# Reading a nanobody interface on 8-oxo-dGTP diphosphatase

The surface this nanobody covers on 8-oxo-dGTP diphosphatase from Bacillota takes in the N-terminus, several strands, a charged loop and the start of a helix. The structures and all effects on binding come from computational prediction, with nothing measured.

Target: MITVTAAIIVSNRKVLITKRSENMSIPNLWEFPGGKLKENESLEDCVVREINEELRVRIKVLRHFTTNHHRYDFGYIKLISFITKIESGFIELKEHADIKWVGVDDLSNYKFAPADIPVVRKLEEEGIWASIQD

Starting nanobody: EVKLVESGGGLVQPGGSLRLSCAASGSISSLLDMGWYRQTPGKQRDLVADIIEGKYLTYGDSVKGRFTISRDNTKNTVYLQMNSLKPEDTAVYYCYGQTRRGKEYWGQGTQVTVSS

Backbone model:
Amino acid sequence: MITVTAAIIVSNRKVLITKRSENMSIPNLWEFPGGKLKENESLEDCVVREINEELRVRIKVLRHFTTNHHRYDFGYIKLISFITKIESGFIELKEHADIKWVGVDDLSNYKFAPADIPVVRKLEEEGIWASIQD
Amino acid sequence: EVKLVESGGGLVQPGGSLRLSCAASGSISSLLDMGWYRQTPGKQRDLVADIIEGKYLTYGDSVKGRFTISRDNTKNTVYLQMNSLKPEDTAVYYCYGQTRRGKEYWGQGTQVTVSS
């Protein structure tokens, strides 16, 4: 099973979503940015490193949000999502085709990668306002 | 080389409780997580509960609010407290562990049967 981290980056009561490029598998679908866990890092270090590599910002992990499993033909992934905020830097797109800051109530207007759908549903059901205000 | 040994399965009436234990031995420092899966005949194994890095908990939707996973770090043992058991919880329960590299370890399984 492959362990993958994702960042739910929050600012001004919105969350950041990123669009996969046309050259990727599952092209033109939205996702929360992140990547695979490496052998010698913690889950929080993984998500911080991946966001720096992909978006060139430093994030602070505020809390774990959810863990969900997604079944592919070749196996399972374990997707571990964290609520985060930007500590420093300005977003630069390196790999993704687009980004958007989206209110939780508007997430249903976007077509997400299958593994990210449970994360979107939990955000819609529970919201994040109380957790974000810290 | 990680070895996982389950105990605590058995027969229980609907509404009853059971507590499963899984003792880990060997190279246990390599484990990212420990948890429980269950399987009914003819179906794939389903997640029951997982504790990741000793602190991040997740549960299968059908057991949320009824089951609680916990860990005793001094004994390298993971527990599953199963309350309000239903006939649908009848399955073989497997202890599970995974390394950061994705290597999986499975226990032999313990039968839980919920029947009047």
């Amino acid at each position: 099973m492959i362990t993958v981290t994702a960042a739910i980056i929050v600012s001004n009561r919105k969350v950041l979503i990123t669009k996969r490029s046309e050259n990727m598998s599952i092209p033109n679908l939205w996702e929360f940015p992140g990547g695979k866990l490496k052998e010698n890092e913690s889950l929080e270090d993984c998500v911080v490193r991946e966001i720096n590599e992909e978006l060139r910002v430093r994030i602070k992990v505020l809390r774990h949000f959810t863990t969900n499993h997604h079944r592919y033909d070749f196996g399972y992934i374990k997707l571990i999502s964290f609520i985060t905020k930007i500590e420093s830097g300005f977003i630069e797109l390196k790999e993704h085709a687009d980004i958007k800051w989206v209110g939780v109530d508007d997430l249903s207007n976007y077509k997400f990668a299958p593994a990210d759908i449970p994360v979107v549903r939990k955000l819609e059901e529970e919201g994040i306002w109380a957790s974000i205000q810290d | 080389e990680v070895k996982l040994v389950e105990s605590g399965g058995g027969l229980v009436q609907p509404g009853g409780s059971l507590r499963l234990s899984c003792a880990a031995s060997g190279s246990i420092s390599s484990l990212l997580d420990m948890g429980w899966y269950r399987q009914t005949p003819g179906k794939q194994r389903d997640l029951v509960a997982d504790i990741i890095e000793g602190k991040y908990l997740t549960y299968g939707d059908s057991v949320k609010g009824r089951f609680t996973i916990s860990r005793d770090n001094t004994k390298n043992t993971v527990y599953l407290q199963m309350n309000s058991l239903k006939p649908e919880d009848t399955a073989v329960y497997y202890c599970y562990g995974q390394t950061r590299r994705g290597k999986e370890y499975w226990g032999q399984g313990t039968q839980v049967t919920v029947s009047s």

Numbering is sequential along each chain. Every mutation is in the nanobody, and each mutant is compared with the reference, meaning the best design so far.

## D50K

If we introduce D50K in CDR2, we see far looser predicted binding. D50 forms a salt bridge with target K78, whereas the mutant has no reliable pose. Setting one positive charge against another is the likely problem, and the starting design remains the reference.

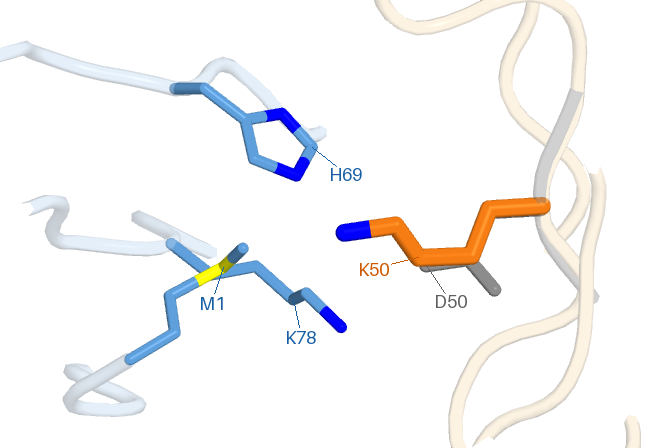
D50K overlaid on the earlier pose near target M1, H69 and K78, with the old side chain gray, the new one orange and target residues blue. Each close-up shows one of several predicted models, with close polar atoms joined by dashes; the discussion ignores those that don't recur across predictions.

## Q98N

With Q98N in CDR3, predicted binding improves. Q98 hydrogen-bonds to target K78 and the backbone of target M1. The shorter asparagine gives up the K78 bond but keeps the other and rests against M1, while nanobody G102 gains a backbone hydrogen bond to M1. A closer fit around the N-terminus may explain the gain, and this becomes the reference.

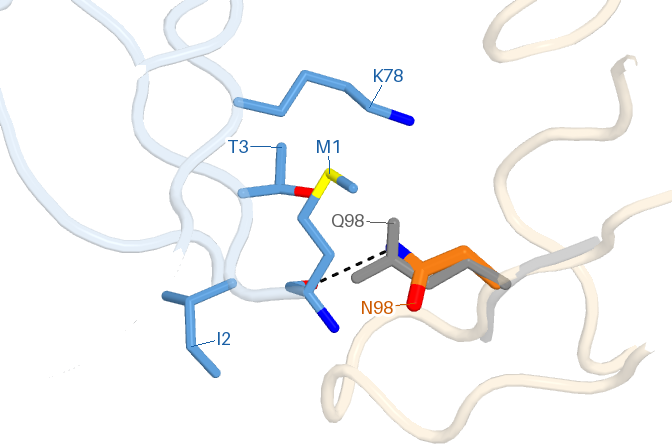
Q98N with target M1, I2, T3 and K78.

## T58D and Y96L

Think of T58D in CDR2 plus Y96L in CDR3 as a predicted upgrade to binding. T58 touches target T67, and aspartate adds contact with target N68 and a hydrogen bond to H69. Y96 only grazes target M1 and K78, while leucine sits against M1. Nanobody Y37 also gains contacts with target M1 and Y76. This comparison cannot divide the credit, and both mutations carry forward.

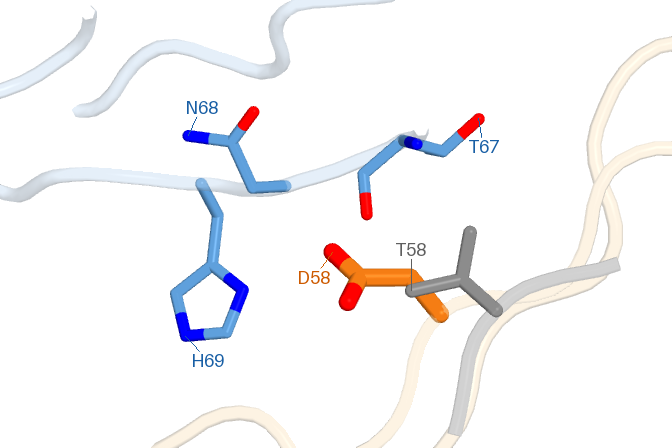
T58D with target T67, N68 and H69.

## R100H

Putting R100H into CDR3 gives tighter predicted binding. Both side chains lie against target L37, but histidine loses arginine's hydrogen bond to the backbone of target E41. Nanobody Y56 gains contact with target T67. The compact ring may fit this loop better, though the contacts offer no clear explanation. H100 joins the reference.

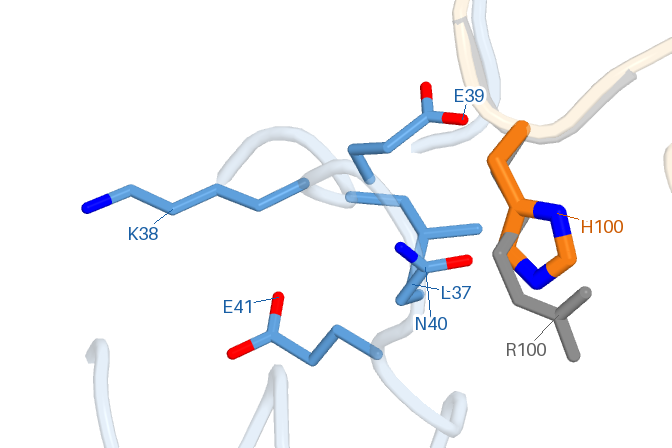
R100H beside the target loop from L37 to E41.

## N98D

For N98D, predicted binding deteriorates sharply. Aspartate forms a salt bridge with target K78 but loses the hydrogen bond to the target's M1 backbone. Nanobody L32 also comes away from target T3 and L37. Unlike asparagine, charged aspartate cannot donate a side-chain hydrogen bond, which may matter more here than the new ion pair. N98 stays.

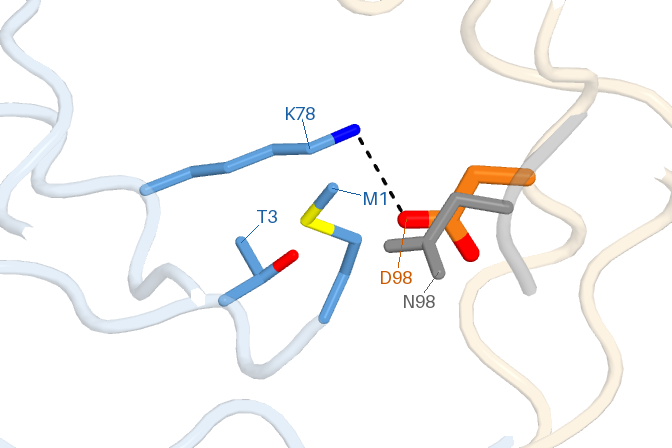
N98D with target M1, T3 and K78.

## R101E

R101E in CDR3 counts as an upgrade to modelled binding. Both residues touch target E39, so the mutation puts two negative charges close together. The salt bridge between nanobody D50 and target K78 disappears too. These contacts do not account for the improvement, but E101 enters the reference.

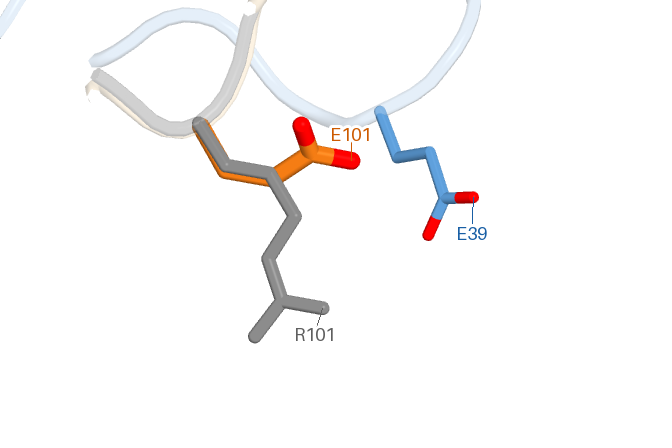
R101E next to target E39.

## D33S and G102T

If we combine D33S in CDR1 with G102T in CDR3, we see much weaker predicted binding. D33 makes a salt bridge with target K78, which serine hardly reaches. G102 shares a backbone hydrogen bond with target M1, whereas threonine only brushes M1 and I2. Either loss could be responsible, and neither mutation is kept.

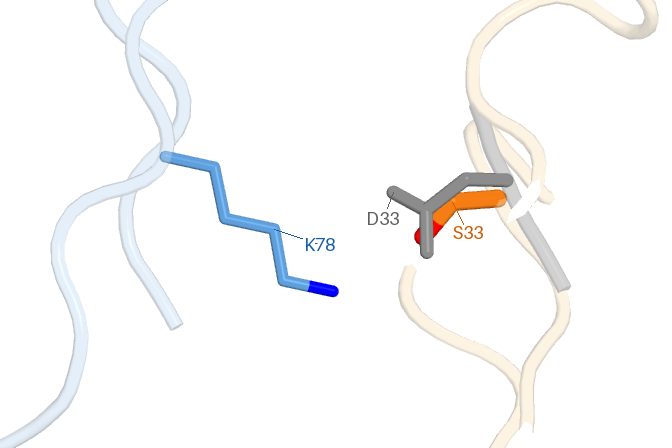
D33S next to target K78.

## E53W

With E53W in CDR2, predicted binding falls steeply. E53 touches target L43 and hydrogen-bonds to its backbone at the start of the helix, where exposed NH groups often welcome a carboxylate. The mutant cannot be placed with confidence, perhaps because bulky tryptophan has no such acceptor to offer. E53 stays.

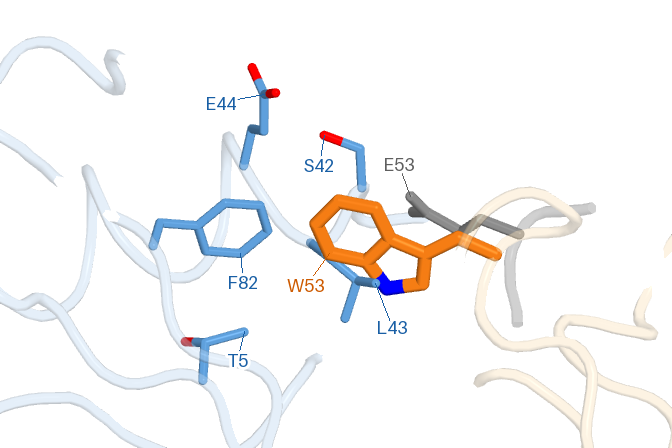
E53W overlaid on the earlier pose near target T5, S42, L43, E44 and F82.

## D50E

Think of D50E as a downgrade to predicted binding. In the current reference, D50 touches and hydrogen-bonds to target H69. Glutamate keeps that bond and reaches target K78 for a salt bridge, but nanobody Y37 loses target Y76, and nanobody D46 loses its salt bridge with target R71. The extra length may disturb these framework contacts, so D50 is retained.

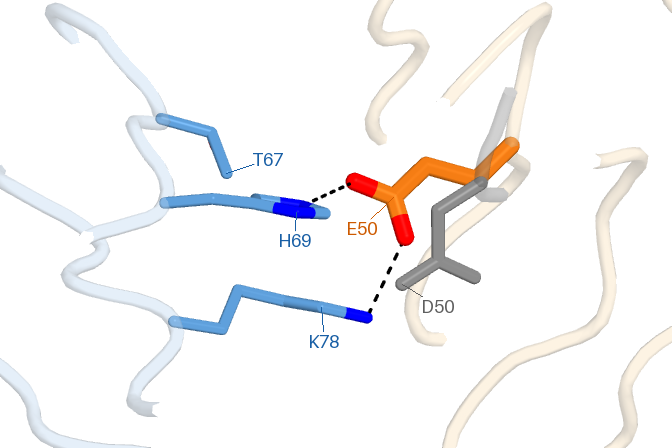
D50E with target T67, H69 and K78.

## D58I

Introducing D58I gives far looser computed binding. D58 now hydrogen-bonds to both the backbone and side chain of target H69. Isoleucine touches target T67 and N68 but can make neither bond, and nanobody Y37 and L47 lose hold of target Y76. This strand seems to need a polar partner, and the reference stands.

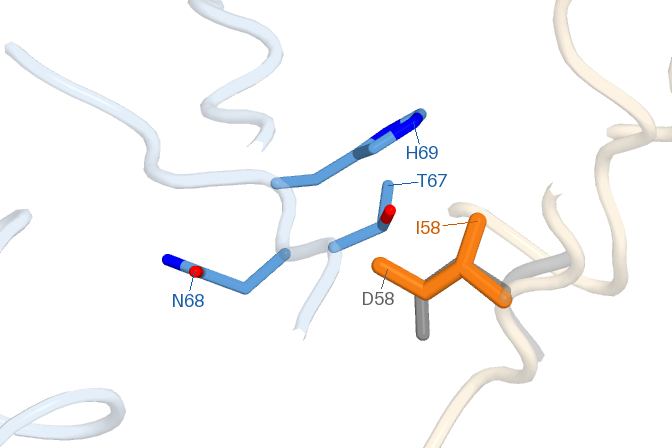
D58I with target T67, N68 and H69.

## N98V

For N98V, predicted binding worsens greatly. In this reference, N98 touches target M1 and hydrogen-bonds to target K78, and valine keeps only the M1 contact. Nanobody Y37 also loses M1. Taken with the glutamine and aspartate results, this suggests a site suited to a short, neutral amide. N98 stays.

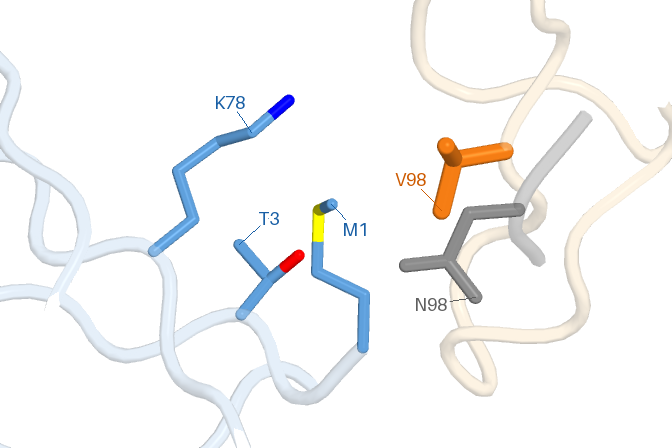
N98V with target M1, T3 and K78.

## D58T

The reversion D58T is a predicted downgrade to binding. Threonine keeps contact with target T67 but loses both of aspartate's hydrogen bonds to H69, and the framework again lets go of target Y76. The penalty is smaller than for isoleucine, possibly because threonine is still polar. Since L96 remains in place, this shows that D58 makes its own contribution, and it is retained.

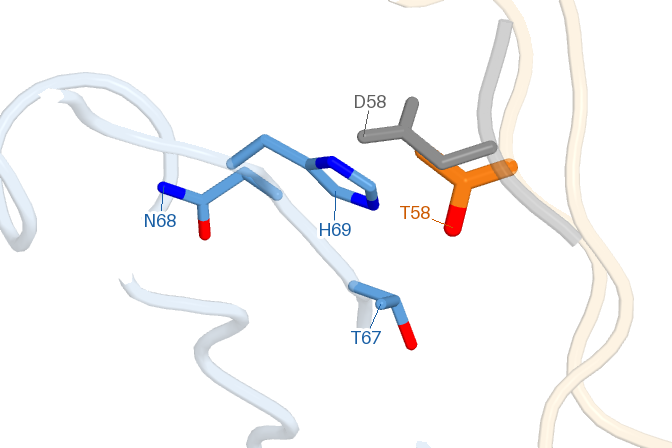
D58T with target T67, N68 and H69.

## G102S

If we introduce G102S, we see looser predicted binding. Serine preserves glycine's backbone hydrogen bond to target M1, adds another bond there, and touches target M1 and I2. The added contacts do not explain the decline, although the loop may need a backbone shape that comes more easily to glycine. G102 stays.

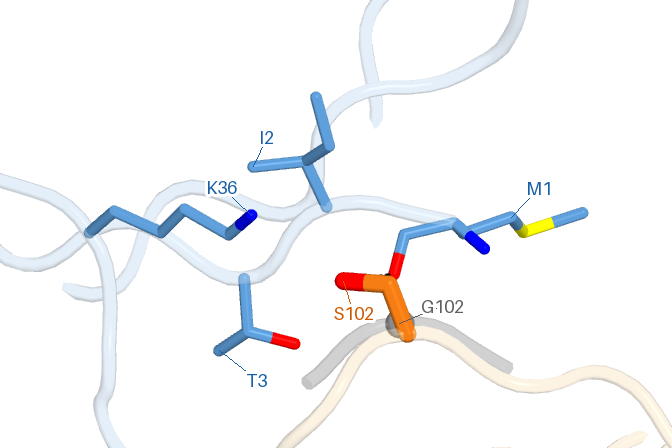
G102S with target M1, I2, T3 and K36.

## E53Q

With E53Q, modelled binding deteriorates sharply. Glutamine still touches target L43 but loses the hydrogen bond to its backbone. The two side chains are nearly the same size, which points to the carboxylate as the important feature and fits the tryptophan result. The reference is unchanged.

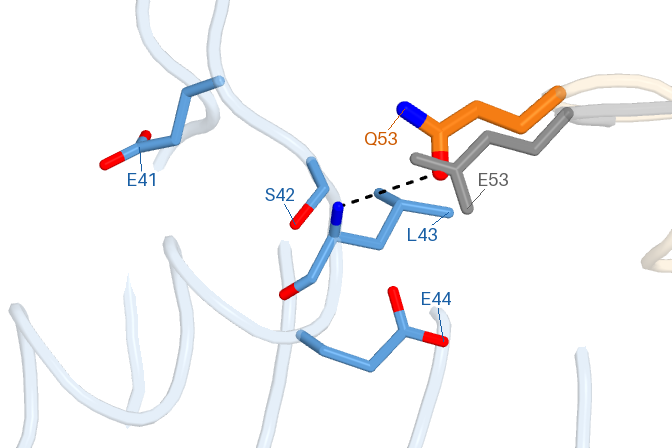
E53Q with target E41, S42, L43 and E44.

## D50P

Think of D50P as a large downgrade to predicted binding. D50 hydrogen-bonds to target H69, and the proline mutant yields no dependable pose. Proline removes the carboxylate and the backbone NH, so it may disrupt both that contact and the nanobody's own strand. It is not kept.

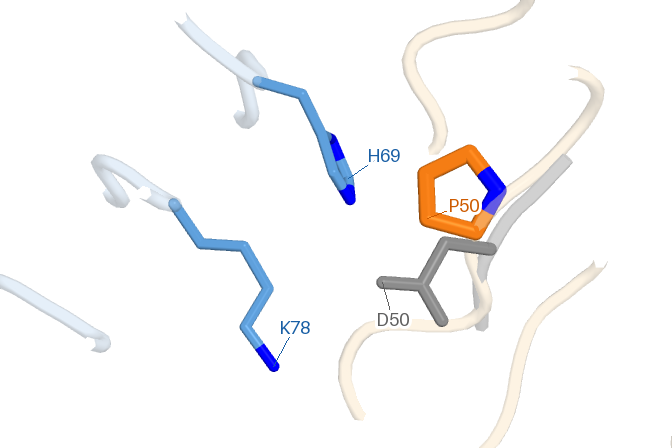
D50P overlaid on the earlier pose near target H69 and K78.

## What the predictions favor

The best design carries T58D, Y96L, Q98N, R100H and R101E. It is predicted to bind far better than the start, with a confidently modelled interface.

Final nanobody: EVKLVESGGGLVQPGGSLRLSCAASGSISSLLDMGWYRQTPGKQRDLVADIIEGKYLDYGDSVKGRFTISRDNTKNTVYLQMNSLKPEDTAVYYCLGNTHEGKEYWGQGTQVTVSS

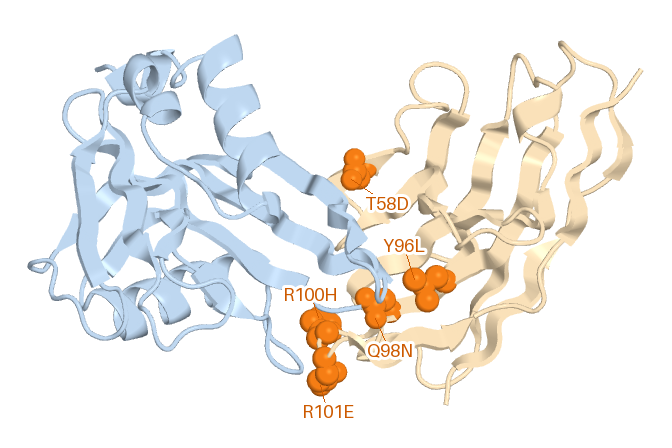
The final complex, with the target pale blue, the nanobody pale orange and the changed side chains as orange spheres.

The predictions favor well-placed acids in CDR2: short aspartates at 50 and 58 for target H69, and glutamate at 53 for the backbone of target L43. Nanobody D33 pairs with target K78, though it was never mutated alone. In CDR3, they favor a short neutral amide at 98 and glycine at 102, both against target M1. Histidine at 100 and glutamate at 101 outperform arginine beside target L37 and E39, for unclear reasons.

Hydrophobic contacts, not directly tested, complete the modelled interface. Nanobody L32 meets target T3 and L37, I52 meets target I80, Y56 meets target L43, H64, T67 and F82, and framework Y37 and L47 meet target Y76.

The predictions argue against lysine, proline or a longer acid at nanobody position 50, removing the carboxylate at 53 or 58, aspartate or valine at 98, and adding a side chain at 102. They also give no reason to chase salt bridges for their own sake, since several mutants gain one with target K78 and still fare worse.